# Designing a minibinder against COMM domain-containing protein 4

The surface this binder covers has three parts: a long C-terminal helix rich in hydrophobic residues, the beta strands beside it, and the linker leading into them. It belongs to COMM domain-containing protein 4 from Hymenoptera.

Target sequence: MRFRFLGDVDCPDWLLAEIYNLSQMSSSKMKTLGQIVIKSIVDEEIDEEKVNKIAQDSKLEIGELKAIIAALEMIFTSSARNSVSPADLSSELQQLGLPREHSTVISRLHTENCAQISTILTGQSLRLSRLSSIEIVPSESTSPFSKVALKIKTVGDKEKETTINIAQDKLSELFTELKSVRSLMEQVLQ

The starting binder has 83 residues and three helices: SGPEEAAARVLGQIDQVLADLEERAIAAFRRPGKRDEAKRLVRRLIRALREYVFVPDDDEDDPIAGNPLARLGQEIEDAYLDN

Folding the sequences together gives this model.
Amino acid sequence: MRFRFLGDVDCPDWLLAEIYNLSQMSSSKMKTLGQIVIKSIVDEEIDEEKVNKIAQDSKLEIGELKAIIAALEMIFTSSARNSVSPADLSSELQQLGLPREHSTVISRLHTENCAQISTILTGQSLRLSRLSSIEIVPSESTSPFSKVALKIKTVGDKEKETTINIAQDKLSELFTELKSVRSLMEQVLQ
Amino acid sequence: SGPEEAAARVLGQIDQVLADLEERAIAAFRRPGKRDEAKRLVRRLIRALREYVFVPDDDEDDPIAGNPLARLGQEIEDAYLDN
Repeated sequence: MRFRFLGDVDCPDWLLAEIYNLSQMSSSKMKTLGQIVIKSIVDEEIDEEKVNKIAQDSKLEIGELKAIIAALEMIFTSSARNSVSPADLSSELQQLGLPREHSTVISRLHTENCAQISTILTGQSLRLSRLSSIEIVPSESTSPFSKVALKIKTVGDKEKETTINIAQDKLSELFTELKSVRSLMEQVLQ
Repeated sequence: SGPEEAAARVLGQIDQVLADLEERAIAAFRRPGKRDEAKRLVRRLIRALREYVFVPDDDEDDPIAGNPLARLGQEIEDAYLDN
């Protein structure tokens, strides 16, 4: 099954396991952890004293708590990167086994903080160019190619438009390869 | 038109995929022992964008410069593999 908040890929087994752990705590405690995680993303550092205190108060080993924190971080950063709607995020988290109350809390936190998280993620980027728009250009129905106009914005430069042709039978191959590379890169971080 | 809609969907996701790969590459490069695998995956991405996209203009001297999608991926490699 593919999830929009993860960029149209299947949920990794480790994240599914941590979603189960999130479902076993109160939505209030999860909200508190979520706020701490969001603050750590925005500040680009985590308050280890707060993490240790929560581990003591929850009677969790620090490794268990760090795994839950990593899962919340993945949910918030991936949801912000993919600009997922609150409704889709809540629905997809429920499909992964998170109760409705928990899913609503996460969806609300995402909505309230998405813009700030996106700004932080962009500020960490060394990439200067972004794809600002894609348009399909009408073409002859007999062509084996799809013609696509791309607008690319480079920091400090004017937006540029370029037209490319893509073989119609190669689009699924390209998509599959891009998703595979993203999935493999995610595994590098585990 | 089904094929044209599929093309737009794939291409609309490419910038998001590149941003996601960049975030993960930054995190991986900060972890000892993960840098070489991350570099390999970035190079694989650039190869895929170069091999699956047909560029209509003649840019034989630099196929990445003639392929704007490959150029987006190449910026990540230049930032992290040449330092």

All structures and binding effects here come from computation, with none measured in a laboratory. Each step makes substitutions in the template, the best binder so far. Substituted residues are always the binder's, and their contact partners are the target's.

## Step 1: L21R

L21R is predicted to destabilize the complex. Leu21, in helix 1, rests against Val181, Arg182 and Met185 on the target helix. The variant has no reliable pose, but a positive charge plausibly suits neither the hydrophobic patch nor Arg182.

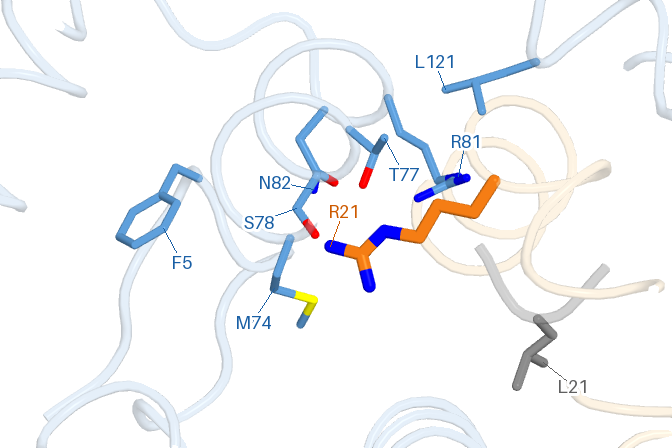
L21R overlaid on the template's pose near target Met74, Thr77 and Arg81, with old side chains gray, new ones orange and target residues blue. These views use one predicted model apiece and draw its polar contacts as dashes; the description keeps to bonds found in a majority of the models.

## Step 2: L21Y and A48H

Together, L21Y and A48H are also predicted to destabilize the complex. Tyrosine brings a bulky ring to the same patch, while histidine replaces a small helix 2 residue touching target Glu177. With the binder's placement uncertain, either could be responsible.

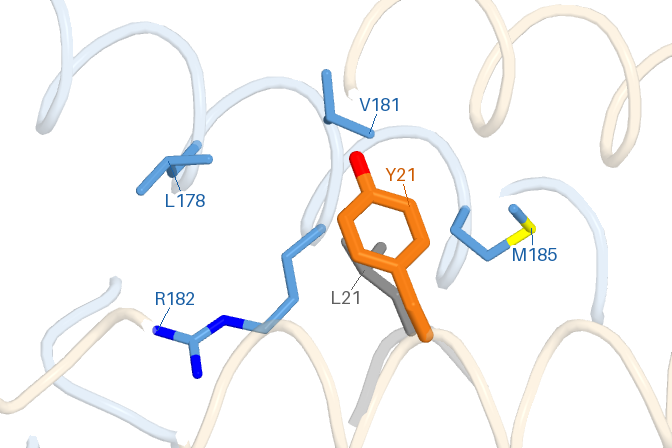
L21Y overlaid on the template's pose, beside target Leu178, Val181, Arg182 and Met185.

## Step 3: L41M and Y80E

The prediction for L41M with Y80E is a less stable complex. Leu41 in helix 2 contacts target Leu184 and Met185, and Tyr80 in helix 3 meets Leu126. Methionine is more flexible and glutamate is charged, so either might loosen hydrophobic packing, though no dependable pose emerges.

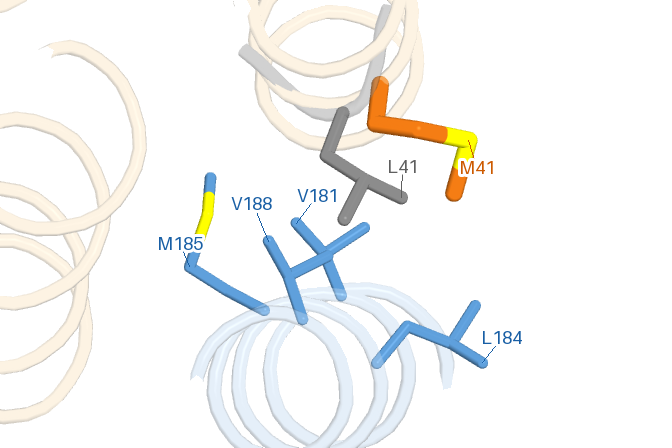
L41M overlaid on the template's pose, among target Val181, Leu184, Met185 and Val188.

## Step 4: E22Q

E22Q is predicted to stabilize the complex and becomes the template. In helix 1, Glu22 hydrogen-bonds to target Ser125 and the backbone of Leu126 and Arg127. Gln22 sits further along the linker, against Leu128 and bonded to the Ser129 backbone. A neutral amide can both donate and accept hydrogen bonds, which may favor this arrangement even though binder Tyr80 loses Leu126.

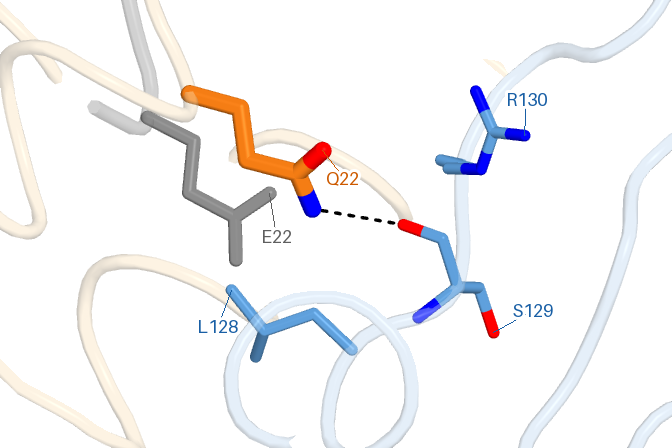
E22Q beside target Leu128, Ser129 and Arg130, with the old binder overlaid on the new pose.

## Step 5: L18I and D20N

Combining L18I and D20N in helix 1 is predicted to destabilize the complex. Ile18 keeps the leucine's contact with target Leu178. Asp20, however, forms a salt bridge with Arg182, which neutral Asn20 only grazes. The missing charge pair is the likelier cause.

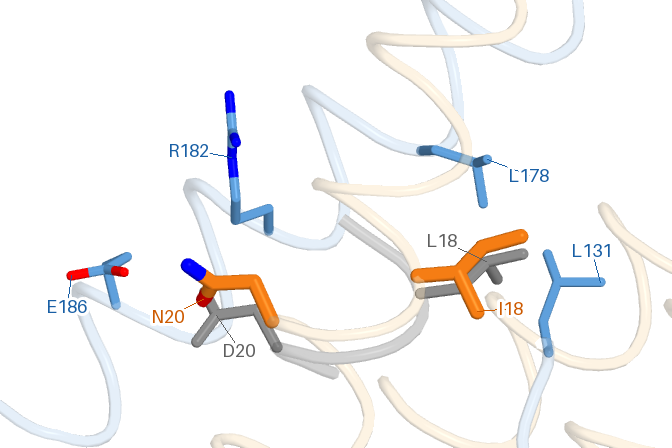
L18I and D20N with target Leu131, Leu178, Arg182 and Glu186.

## Step 6: P68E and L72S

A large predicted destabilization follows P68E with L72S. In helix 3, Pro68 lies against target Leu150, Thr162 and Ile164, and Leu72 covers Ser129 through Leu131. Making both polar probably strips away a hydrophobic anchor, although the resulting pose is unresolved.

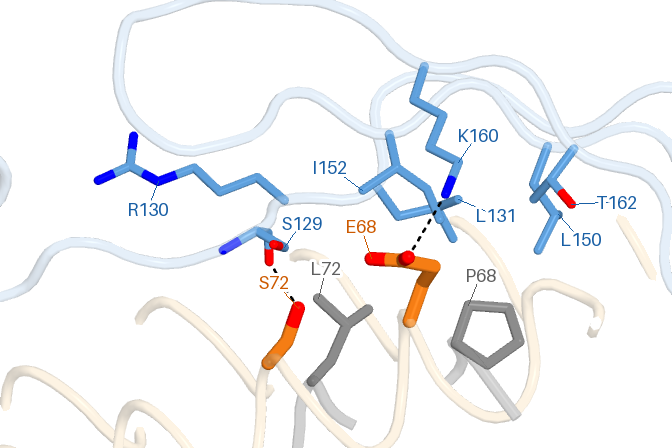
P68E and L72S near target Ser129, Leu131, Leu150 and Thr162.

## Step 7: L21V and E75L

L21V plus E75L is expected to destabilize the complex. Val21 still reaches target Val181 and Arg182. In helix 3, Leu75 touches Ser129 but cannot replace the glutamate's hydrogen bonds to its side chain and backbone. Binder Phe54 also loses its backbone bond to Asn165, and these losses may outweigh some new packing elsewhere.

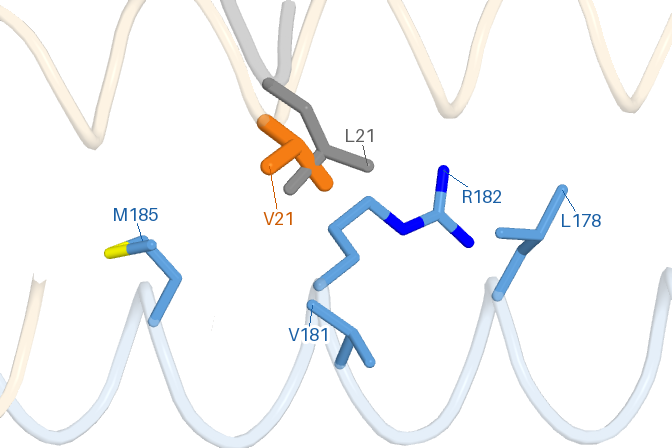
L21V facing target Leu178, Val181, Arg182 and Met185.

## Step 8: V10F, L11T, R44N and E75K

V10F, L11T, R44N and E75K are predicted to destabilize the complex severely. In helix 1, Val10 touches target Phe175, while Leu11 nestles among Ile134, Ile136, Val148 and Leu171. The substitutions enlarge the first and make the second polar. They also remove the charge that pairs Arg44 with target Glu177 and reverse that of Glu75. No trustworthy pose helps separate these effects.

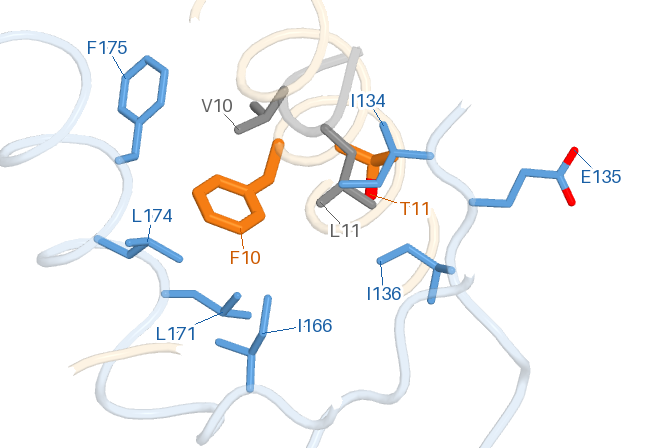
V10F and L11T near target Ile134, Ile136, Leu171 and Phe175.

## Step 9: A7L and A38K

With A7L and A38K, the modelled complex is strongly destabilized. Ala7 in helix 1 brushes target Ile136 and Leu171, and Ala38 in helix 2 sits against Met185. Larger side chains may simply not fit, but the variant cannot be placed reliably enough to tell.

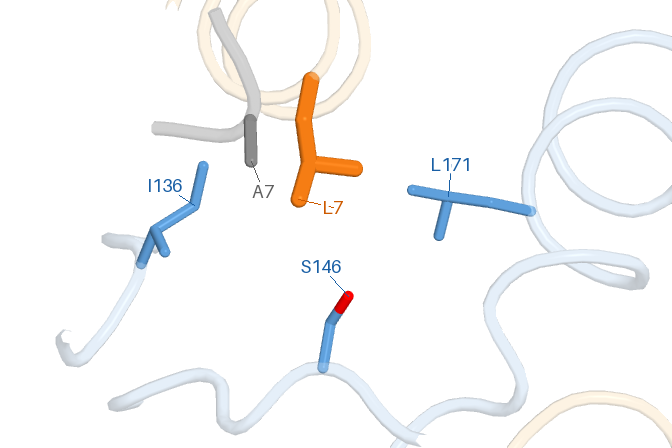
A7L beside target Ile136, Ser146 and Leu171.

## Step 10: D15G and F54E

D15G with F54E is predicted to stabilize the complex, and both carry forward. Asp15 in helix 1 lies against target Leu131 and Ile134, so glycine may help by removing charge from a hydrophobic surface. In the loop after helix 2, Phe54 contacts Phe145 and bonds to the Asn165 backbone, whereas Glu54 only skims them. These lighter contacts do not readily explain the gain, though binder Leu21 now reaches Leu178.

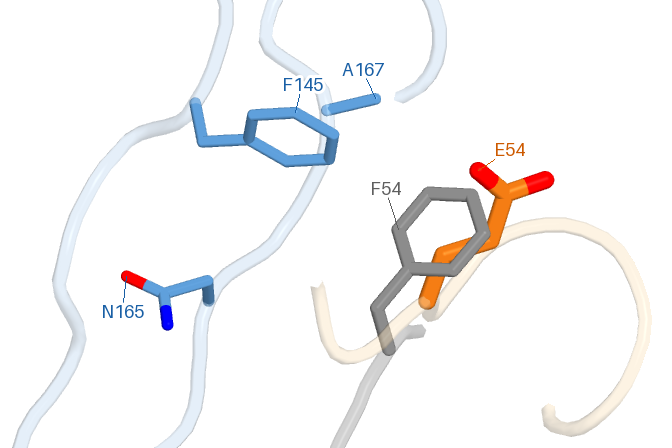
F54E next to target Phe145, Asn165 and Ala167.

## Step 11: R24L and A48I

R24L and A48I bring a further predicted stabilization and join the template. In helix 1, Leu24 gives up the arginine's salt bridge to target Glu186 but keeps its packing on Arg182, Met185, Glu186 and Leu189. Ile48 touches Glu177, as alanine does. More hydrophobic coverage of the target helix may help, as may new hydrogen bonds from binder Gln22 to Arg130 and binder Arg44 to Ser180.

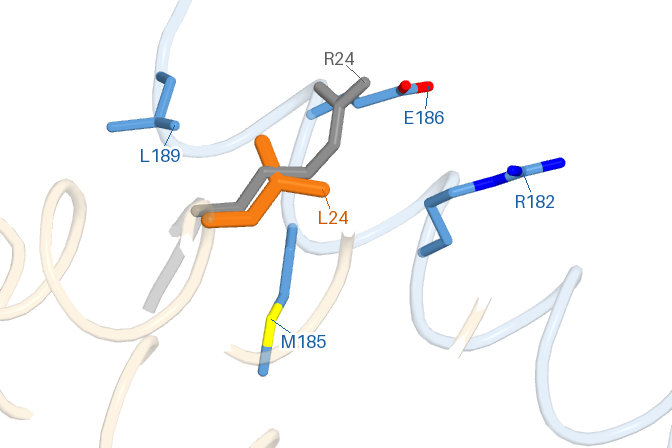
R24L with target Arg182, Met185, Glu186 and Leu189, the old binder overlaid on the new pose.

## Step 12: R31Y and I76V

R31Y with I76V leaves predicted stability about the same, and neither is kept. In the loop after helix 1, Tyr31 retains contact with target Leu189 but loses the arginine's hydrogen bond to its backbone. Position 76 barely reaches Leu128 with either residue. Gains and losses elsewhere appear to cancel.

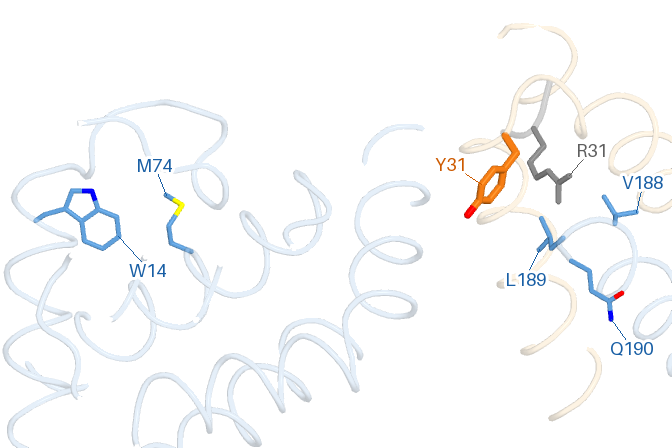
R31Y near target Trp14, Met74, Val188 and Leu189.

## Step 13: K34Q and P68L

K34Q and P68L are predicted to destabilize the complex sharply. Gln34 in helix 2 preserves the lysine's contact with target Val188. Leu68 trades the proline's seat on Leu150, Thr162 and Ile164 for Ile152, and binder Gln22 loses its linker hydrogen bonds. Proline's compact shape may matter here, beyond its hydrophobicity.

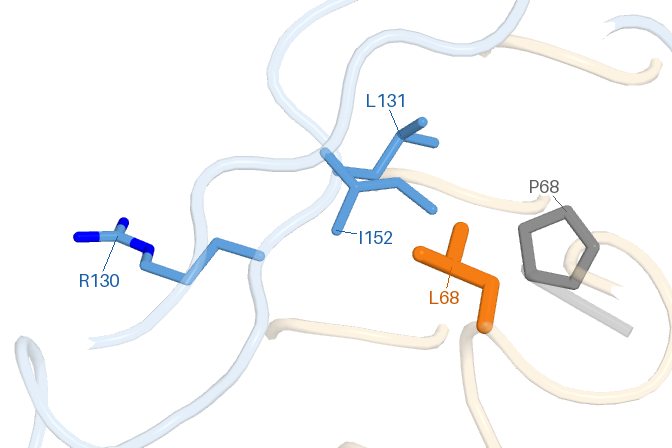
P68L near target Arg130, Leu131 and Ile152, with the old binder overlaid on the new pose.

## Step 14: L11V, L45V, I64V and A79R

L11V, L45V, I64V and A79R are predicted to stabilize the complex, giving a new template. Val11 keeps target Ile134, Glu135 and Val148 while exchanging Ile136 for Leu171. In helix 2, Val45 settles against Val181, which the leucine hardly reaches. Loop position 64 has no lasting target contact either way. Arg79 in helix 3 packs more closely on Leu128 than alanine does, despite the like charge of nearby Arg127. Better packing may explain the gain, but no single substitution can be credited.

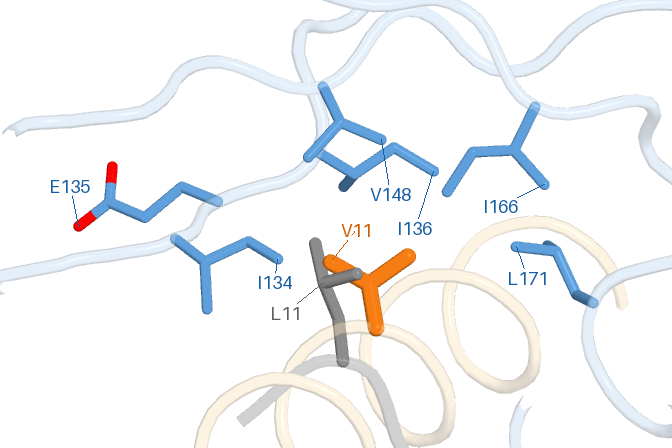
L11V among target Ile134, Ile136, Val148 and Leu171.

## Step 15: A8V, L18F, A28F and L41N

Predicted stability falls with A8V, L18F, A28F and L41N. Position 8 still only grazes target Ile136, and Phe28 extends its contact from Leu189 to Met185 and Val188. However, Phe18 loses Leu178, and polar Asn41 loses Val181 and Leu184. Thinner packing along the middle of the target helix probably dominates.

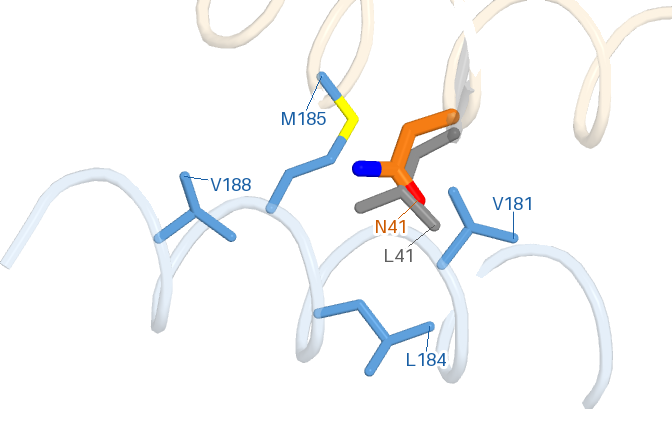
L41N facing target Val181, Leu184, Met185 and Val188.

## Step 16: A19M and R31Q

A19M with R31Q makes little difference to predicted stability, so the template stands. In helix 1, Met19 reaches target Leu131 and Ser132, where alanine has no steady contact. Gln31 swaps the arginine's hydrogen bond to Leu189 for packing on Met74.

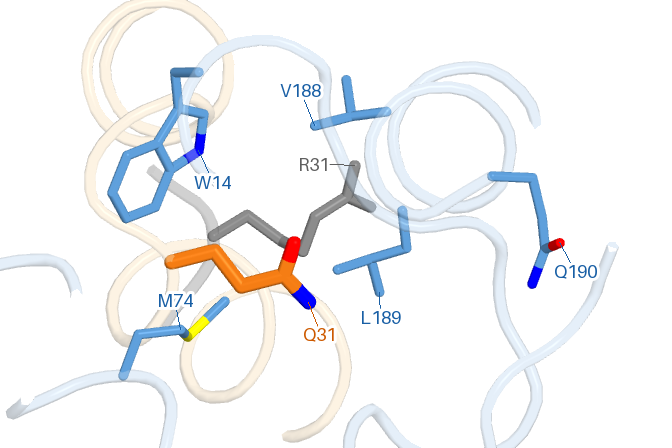
R31Q near target Trp14, Met74, Val188 and Leu189.

## Step 17: E4D and A19M

Pairing E4D with A19M is likewise predicted to be neutral, and neither is retained. Position 4 stays clear of the target, while Met19 again meets Leu131 and Ser132. That extra contact apparently adds little.

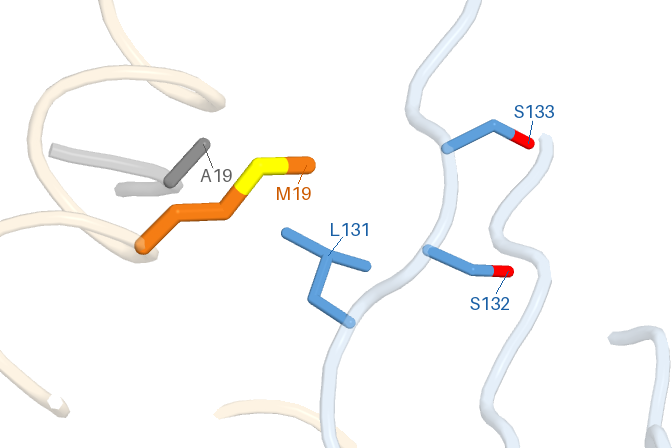
A19M beside target Leu131, Ser132 and Ser133.

## The final design

The best design is the template from step 14, carrying L11V, D15G, E22Q, R24L, L45V, A48I, F54E, I64V and A79R. Its complex is predicted to be far more stable than the starting one, with a confidently modelled interface.

Final sequence: SGPEEAAARVVGQIGQVLADLQELAIAAFRRPGKRDEAKRLVRRVIRILREYVEVPDDDEDDPVAGNPLARLGQEIEDRYLDN

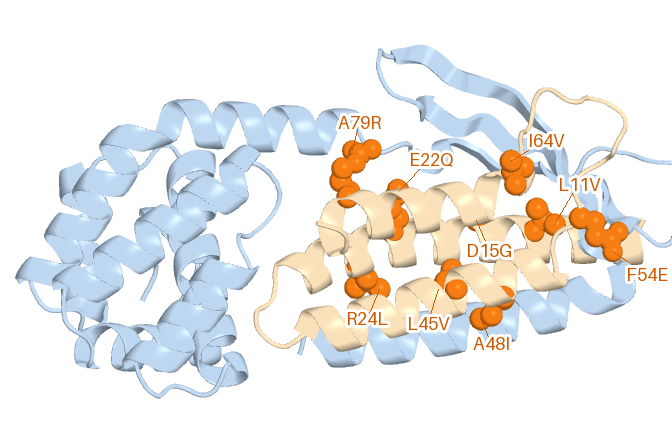
The final complex, with the target pale blue, the binder pale orange and side chains that differ from the start as orange spheres.

## What this target wants

The predictions favor aliphatic side chains at binder positions 18, 21, 24, 41, 45 and 48, covering the target helix from Glu177 to Leu189. Against the strands, they favor a hydrophobic residue at 11, proline at 68 and leucine at 72.

The preferred polar contacts are binder Gln22 and Glu75 with target Ser129, and binder Asp20 with target Arg182. Binder positions 19 and 31 appear tolerant.

The clearest thing to avoid is arginine at 21. Other cautions come from combined substitutions and are less certain: bulk at 7 or 38, polar residues at 11, 41 or 72, and replacing Asp20, Pro68 or Glu75.